# An antibody against a plasmid stabilization protein

A phenylalanine on a strand near the target's N terminus was the landmark of this site, with helices to one side and further strands to the other. The target was a plasmid stabilization protein from Verrucomicrobiae, possibly a single domain of it, and the binder was an antibody Fv. All structures and changes in binding described here were predicted by computation, and none was measured.

Target sequence: MLDFQFHPEADREADHEFDYLRIHGGDIVASRFLDALEHAIHSCRSHPLLYRMFDKNIRRVILHKPFGEYYLPFVVLDKTIYILAVAHAKRKPFYWRDRLGDTKSL

Starting antibody: VH: EVQLQESGPSLVKPSQTLSLTCSVTGDSSALVIYNWIRKFPGNKLEYMGYIDFAGDTEYNPSLKSRISITRDTSKNQYYLQLNSVTTEDTATYYCARSKTSTNTLYWGQGTTLTVSS VL: DVLMTQTPLSLPVSLGDQASISCRSSQSVLLLPGLTFLEWYLQKPGQSPKLLIYKASNRASGVPDRFSGSGSGTDFTLKISRVEAEDLGVYYCFQGLHFPFTFGAGTKLELK

Computed backbone of the complex, before any changes:
């Protein structure tokens, strides 16, 4: 199972969404979001090749129901999964793409 | 502000199980990891393992058969259990908070545990 | 495991001296350009360790500018431009990329 790391902006996005869900949906909904997030991370770490590349070398995993509008774009870097965002599908497509920096280094 | 306080016995006999508690106040972040680290006499640090925001754990292979990290989220407490201790487990034990994005450690106050007959 | 080799293990200084501490990792701790999982901690007597430097060269909040970190890949240096009495203690480098995470053996900064 690979190691994993979050981009700092992905970390902020998770915090923001957790707070939103806790305020508007309550503690149980917010806790279930964290469980869905961990399940998605565990799946990427265990079976990264199951997720097709959908933008160059960037793959994605979609959170399970009822959080299916959330996805994690990620890359595989040696022995580490690097998660670029905790993204909502209604946000501008590929808004997180620049988080890898120079695309030539990938 | 996040605060971490370790607690537990200061003395344990060889072959017993060490049990420590990390009590956390003020934490509001979603992707938080709680880590356990120990400092031996002579100042050597050893990273022991972590429990993540969803309760998954990873342990240093040097301790894997003896270590258990658990939590009670309703109490915001994190627990370290180390089985079959010897005098070589005498150390100051720290819990530490990190984020998944950096693994940068914010340390508790530490608690010293002596293993002696 | 990634071995973190820290030198020197003991560094006696006079107040006002420049101090330099080396840390070498047995594997690269660079994940991406600009993203190095190398940190420096200071543990003062009777206190818990506190972050000084993250990402090899960034000072943590409240850390004086007399502290600087440098290096890349596997070779890292912490410098103190003018040692003050509050700087005494044990300095540790730490890698947070490759599990299990590992520390250097420590450098005790102490008065001559």
């Amino acid at each position: 199972m690979l190691d994993f790391q979050f981009h700092p902006e992905a970390d902020r996005e998770a915090d923001h969404e957790f707070d939103y869900l806790r305020i508007h949906g309550g503690d149980i909904v917010a806790s279930r979001f964290l469980d869905a997030l961990e399940h998605a991370i565990h799946s990427c770490r265990s079976h990264p090749l199951l997720y097709r590349m959908f933008d160059k070398n960037i793959r994605r995993v979609i959170l399970h129901k009822p959080f299916g509008e959330y996805y994690l774009p990620f890359v595989v870097l040696d022995k580490t999964i690097y998660i670029l965002a905790v993204a909502h599908a209604k946000r501008k497509p590929f808004y997180w793409r620049d988080r890898l920096g120079d695309t030539k280094s990938l | 502000e996040v605060q971490l306080q370790e607690s537990g016995p200061s003395l344990v006999k060889p072959s017993q199980t060490l049990s420590l508690t990390c009590s956390v106040t003020g934490d509001s972040s979603a992707l938080v990891i709680y880590n356990w680290i120990r400092k031996f006499p002579g100042n050597k640090l050893e990273y022991m393992g972590y429990i993540d925001f969803a309760g998954d754990t990873e342990y240093n292979p040097s301790l894997k058969s003896r270590i258990s990290i658990t939590r009670d989220t309703s109490k915001n407490q994190y627990y370290l259990q180390l089985n079959s201790v010897t005098t070589e487990d005498t150390a100051t034990y720290y819990c530490a908070r990190s984020k998944t994005s950096t693994n940068t450690l914010y340390w508790g106050q530490g608690t010293t545990l002596t293993v002696s007959s | 495991d990634v071995l973190m080799t820290q030198t020197p293990l003991s560094l006696p200084v006079s107040l006002g001296d420049q101090a330099s501490i080396s840390c070498r990792s047995s594997q690269s701790v660079l994940l991406l350009p600009g993203l190095t999982f190398l940190e420096w901690y200071l543990q003062k007597p009777g206190q818990s360790p506190k972050l000084l430097i993250y990402k090899a060269s960034n000072r943590a909040s409240g850390v004086p500018d007399r502290f600087s970190g440098s290096g890349s890949g596997t070779d890292f240096t912490l410098k103190i431009s003018r040692v003050e009495a509050e700087d005494l203690g044990v300095y540790y480098c730490f890698q947070g990329l490759h599990f299990p995470f590992t520390f250097g053996a420590g450098t005790k900064l102490e008065l001559k």

HC and LC mark the antibody's heavy and light chains, each numbered sequentially, and residues without either label belong to the target. Each mutant carried one swap and was compared with the baseline, the best design up to that point.

## The N-terminal strand and its surroundings

The first mutant was HC S101T, in the third heavy-chain loop. The serine lay against the landmark phenylalanine, F6, as well as P8 and D11, and formed a hydrogen bond with D11. The result was a large predicted loss, and the antibody could no longer be placed reliably on the target. Threonine keeps the hydroxyl but adds a methyl group, so the space was probably too tight for a bigger side chain.

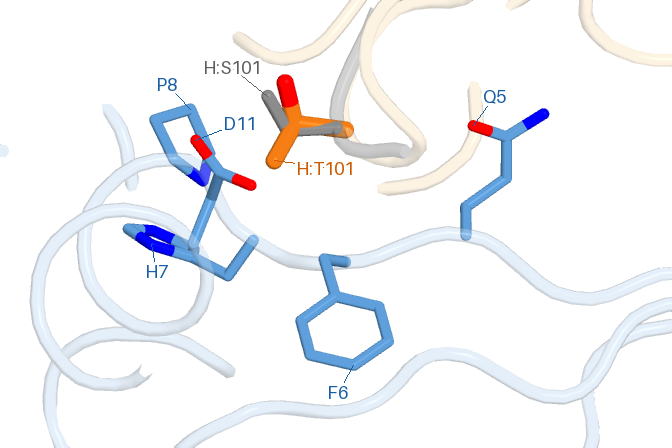
HC S101T beside the target's F6, P8 and D11, with the old side chain in gray, the new one in orange and target residues in blue. Here and below, any dashes link polar atoms that lie close in one sampled model; the text goes by what most predictions agree on, which may be fewer bonds.

HC Y50R replaced a tyrosine in the second heavy-chain loop that only grazed F4 and R45. The modelled interface improved greatly, and this mutant became the baseline. The arginine's own contacts did not explain why, since it sat close to R45, another positive charge. Elsewhere, HC S29 and the backbone of HC L31 gained hydrogen bonds to D15, so the benefit may have come indirectly, from a shift in how the loops settled.

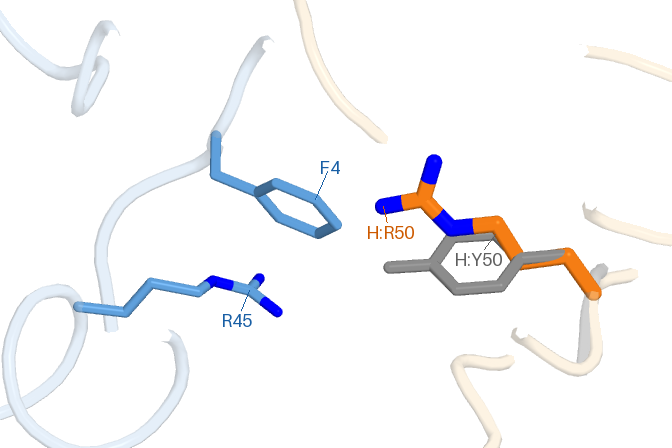
HC Y50R with the target's F4 and R45.

In the third light-chain loop, LC H98Y exchanged a histidine that just brushed D3. A predicted gain followed, and the swap was carried forward. The tyrosine came near D3, D78, K79 and T80, but touched them all so lightly that the cause remained unclear.

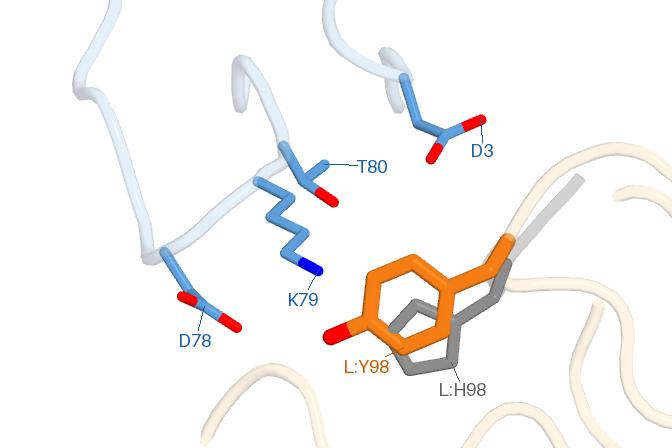
LC H98Y near the target's D3, D78, K79 and T80.

HC S101K returned to the serine that rested on F6 and P8 and hydrogen-bonded to D11. The modelled interface deteriorated sharply, again leaving no trustworthy arrangement of the complex. Lysine can pair with an aspartate, but here its length probably could not be accommodated. As with threonine, the simplest reading was a lack of room.

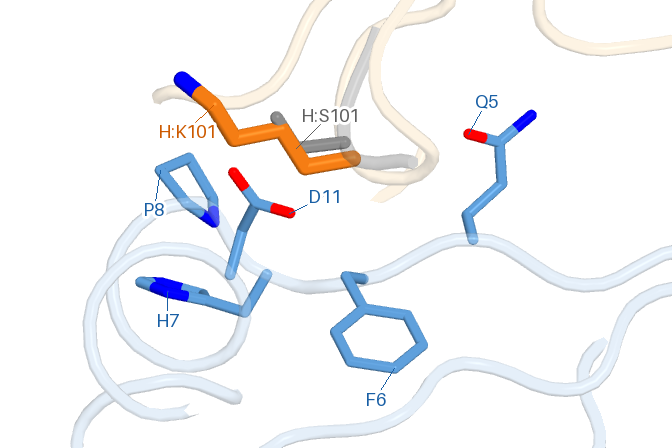
HC S101K with the target's F6, P8 and D11.

## The helical face and the light-chain contacts

HC D52T removed an aspartate whose negative charge lay near that of E38, on a target helix. Predicted binding was essentially unchanged, and the baseline stayed. The threonine did form a hydrogen bond with E38. Trading a repulsion for a hydrogen bond sounds favorable, but water may already have screened the charges and competed for the new bond.

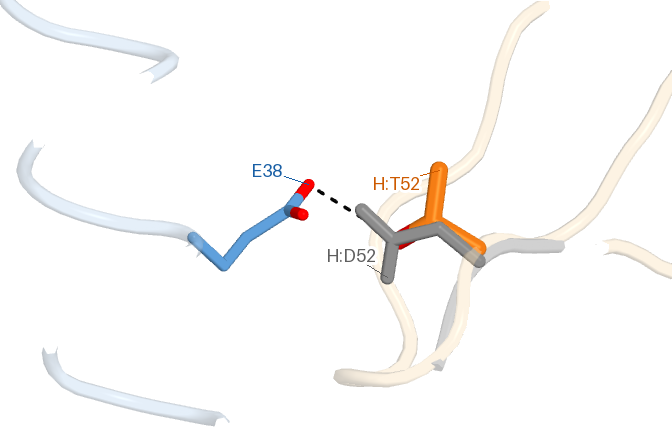
HC D52T next to the target's E38.

LC G96H put a side chain on a glycine whose backbone hydrogen-bonded to Q5. The modelled interaction got much weaker. That backbone bond survived, but HC S29 lost its hydrogen bond to D15, and HC T100 lost a backbone-to-backbone bond with F6. Such distant changes suggested that the histidine disturbed the fit of the antibody's loops.

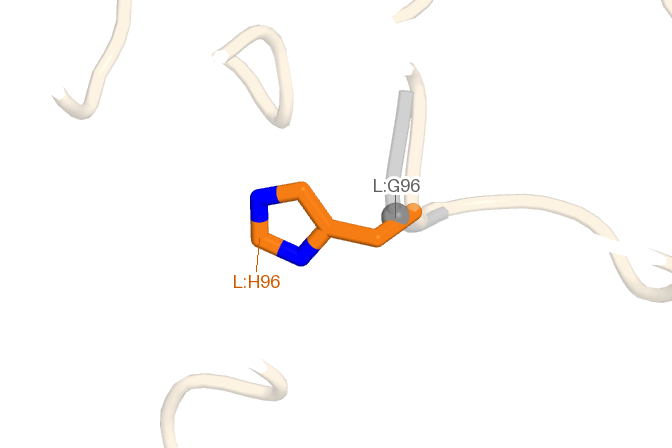
LC G96H, with no target residue near enough to be drawn.

HC F53L altered a phenylalanine that lay across L34, L37, E38 and I41, a largely hydrophobic stretch of helix. This brought a large predicted loss. The leucine made only faint contact with L34. Although LC L97 now met Q5, HC D56 stopped packing against E38, and backbone hydrogen bonds from HC L31 to D15 and HC T100 to F6 disappeared. Being hydrophobic was apparently not enough, and the broad ring was probably needed to cover the patch.

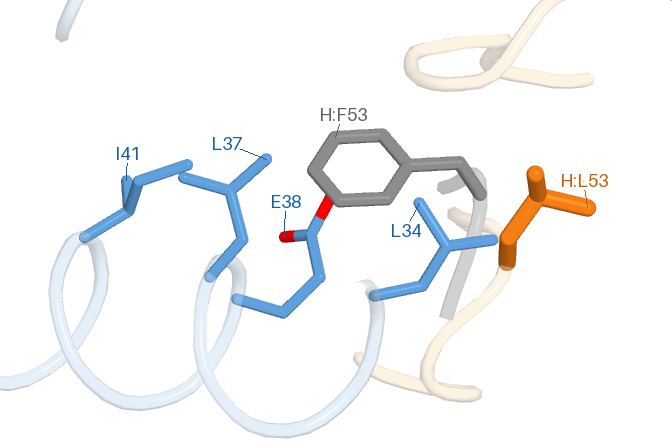
HC F53L facing the target's L34, L37, E38 and I41.

LC L35T changed a leucine in the first light-chain loop that leaned on Y82 and the C-terminal L106. The modelled interface deteriorated. The threonine kept no lasting contact with the target, likely because it was too short and polar to replace leucine against those nonpolar surfaces.

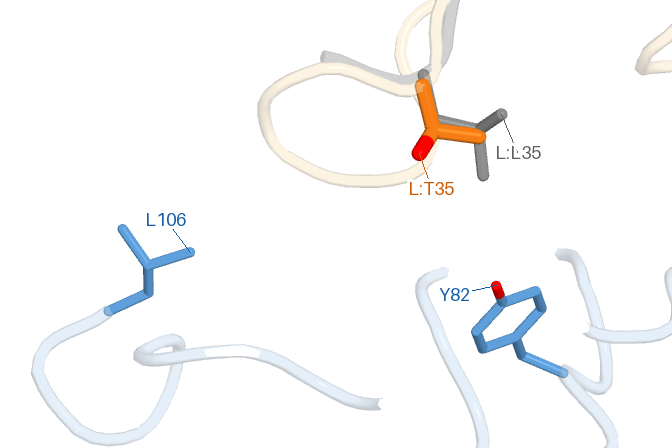
LC L35T with the target's Y82 and L106.

HC A30S added a hydroxyl to an alanine in the first heavy-chain loop that touched F18 and hydrogen-bonded to D15 through its backbone. There was no appreciable predicted gain or loss, and the swap was not kept. The serine preserved those contacts and added a hydrogen bond to D15, while HC K99 lost its salt bridge with D11. One change may have offset the other.

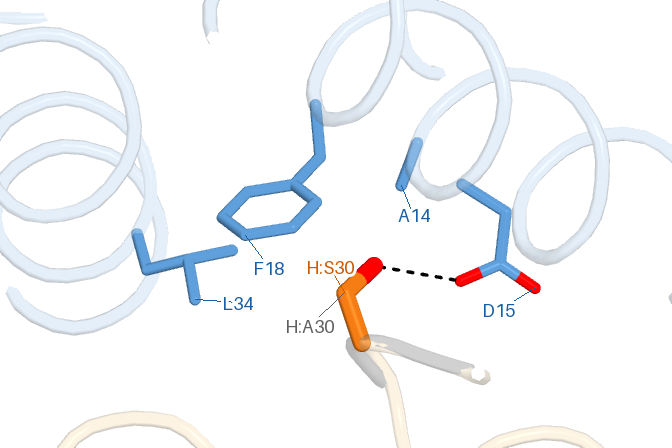
HC A30S near the target's D15 and F18.

LC G96S revisited the glycine whose backbone bonded to Q5. The outcome was a predicted loss, milder than with histidine. The backbone bond again remained, so direct contacts offered no explanation. Both variants fitted the idea that this position needed glycine's lack of bulk or its unusual backbone freedom.

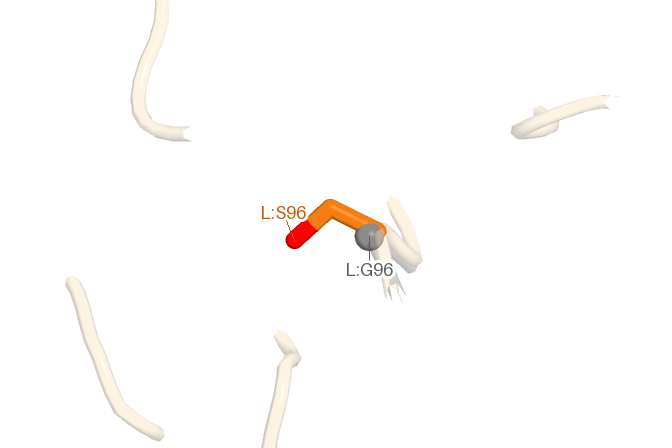
LC G96S, with no target residue within drawing range.

## Around E38, R45 and the N terminus

HC D56Y replaced an aspartate that pressed against E38 despite their like charges. The modelled interaction got stronger, making this mutant the new baseline. The tyrosine packed against M1, E38 and H42, and HC D52 now packed against E38 too. The ring's wider contact probably helped. Relief of repulsion may also have contributed, although removing the charge at HC D52 had made no difference.

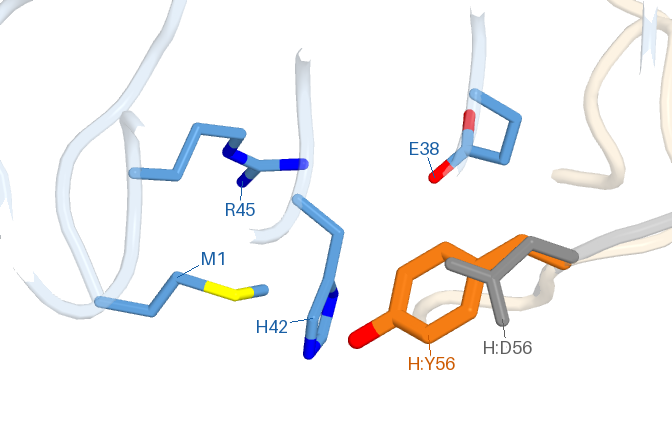
HC D56Y among the target's M1, E38, H42 and R45.

LC Y98P exchanged the tyrosine introduced earlier, which skimmed D3, D78, K79 and T80. The modelled interface held about level, so tyrosine stayed. Proline only grazed D3, and LC G96 lost its backbone bond to Q5. Meanwhile, the HC T100 backbone gained a bond to Q5, and LC L35 and LC K55 gained contact with L106. These shifts may have balanced out, and an aromatic ring did not seem essential here.

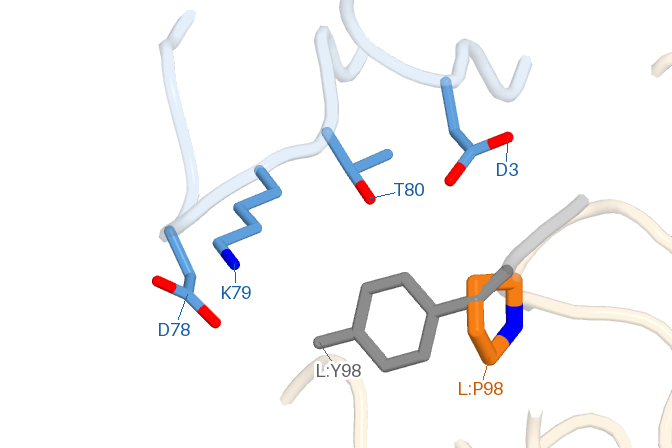
LC Y98P near the target's D3, D78, K79 and T80.

HC E58Q neutralized a glutamate that formed a salt bridge with R45. The predicted loss was large. The glutamine made only glancing contact with D3 and R45, and HC R50 no longer lay close to R45. Because glutamine is nearly the same size as glutamate, the negative charge was the likely requirement. It may also have made the two nearby arginines easier to accommodate.

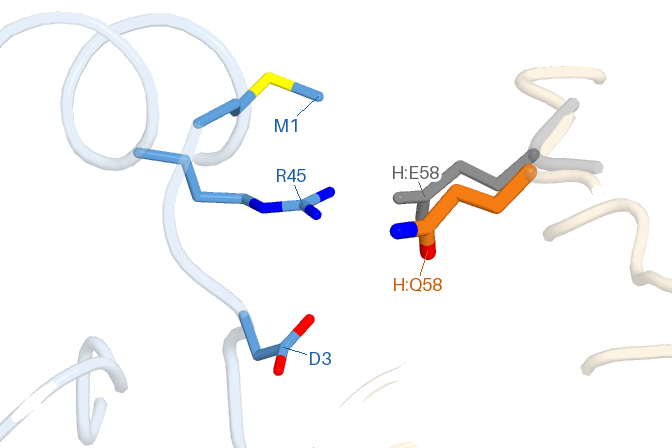
HC E58Q with the target's D3 and R45.

HC Y56F took the hydroxyl off the tyrosine that rested on M1, E38 and H42. The modelled interaction was about as strong as before, and the baseline was retained. Phenylalanine touched the same residues, suggesting that the ring did the work and the hydroxyl added little.

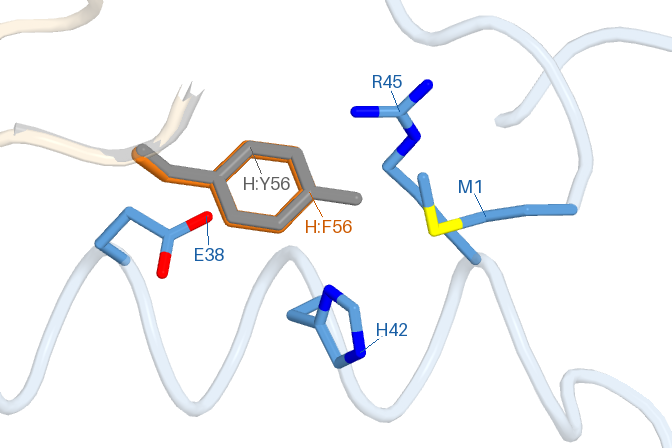
HC Y56F beside the target's M1, E38 and H42.

HC E58F put an aromatic ring in place of the glutamate paired with R45. The modelled interface deteriorated greatly. The phenylalanine hardly reached R45, and other contacts vanished: HC D52 with E38, HC Y56 with M1, and the LC G96 backbone bond to Q5. Rings can stack against arginine, but this one, like glutamine, apparently could not stand in for the salt bridge.

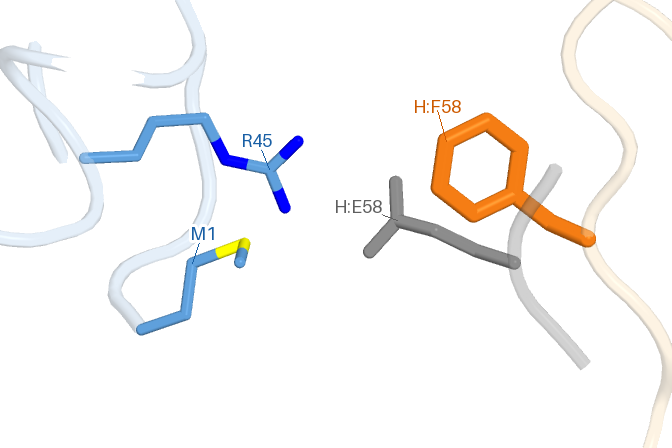
HC E58F near the target's M1 and R45.

## The whole interface

The best design carried HC Y50R/D56Y and LC H98Y. It showed a large predicted gain over the starting antibody, and its interface was modelled with confidence.

Final antibody: VH: EVQLQESGPSLVKPSQTLSLTCSVTGDSSALVIYNWIRKFPGNKLEYMGRIDFAGYTEYNPSLKSRISITRDTSKNQYYLQLNSVTTEDTATYYCARSKTSTNTLYWGQGTTLTVSS VL: DVLMTQTPLSLPVSLGDQASISCRSSQSVLLLPGLTFLEWYLQKPGQSPKLLIYKASNRASGVPDRFSGSGSGTDFTLKISRVEAEDLGVYYCFQGLYFPFTFGAGTKLELK

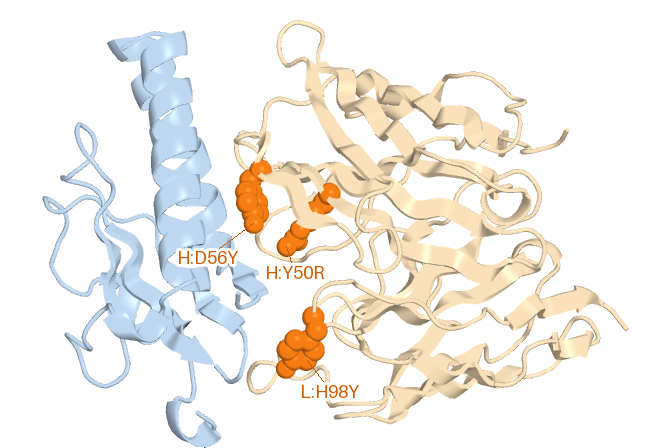
The final complex, with the target in pale blue, the antibody in pale orange and the side chains that differ from the start as orange spheres.

For this target, the predictions favored a small serine at HC 101 beside F6, P8 and D11, a phenylalanine at HC 53 on the helical patch around L34 and L37, and a glutamate at HC 58 opposite R45. They also favored an aromatic ring at HC 56 against M1, E38 and H42, a leucine at LC 35 against Y82, and a glycine at LC 96. Arginine was preferred to tyrosine at HC 50, and tyrosine to histidine at LC 98, where proline did about as well, but direct contacts explained neither preference.

The swaps to avoid, by the same predictions, were those that enlarged HC 101 or LC 96, shrank the hydrophobic side chains at HC 53 or LC 35, or removed the charge at HC 58. Extra hydrogen bonds from HC 30 or HC 52 brought no predicted advantage.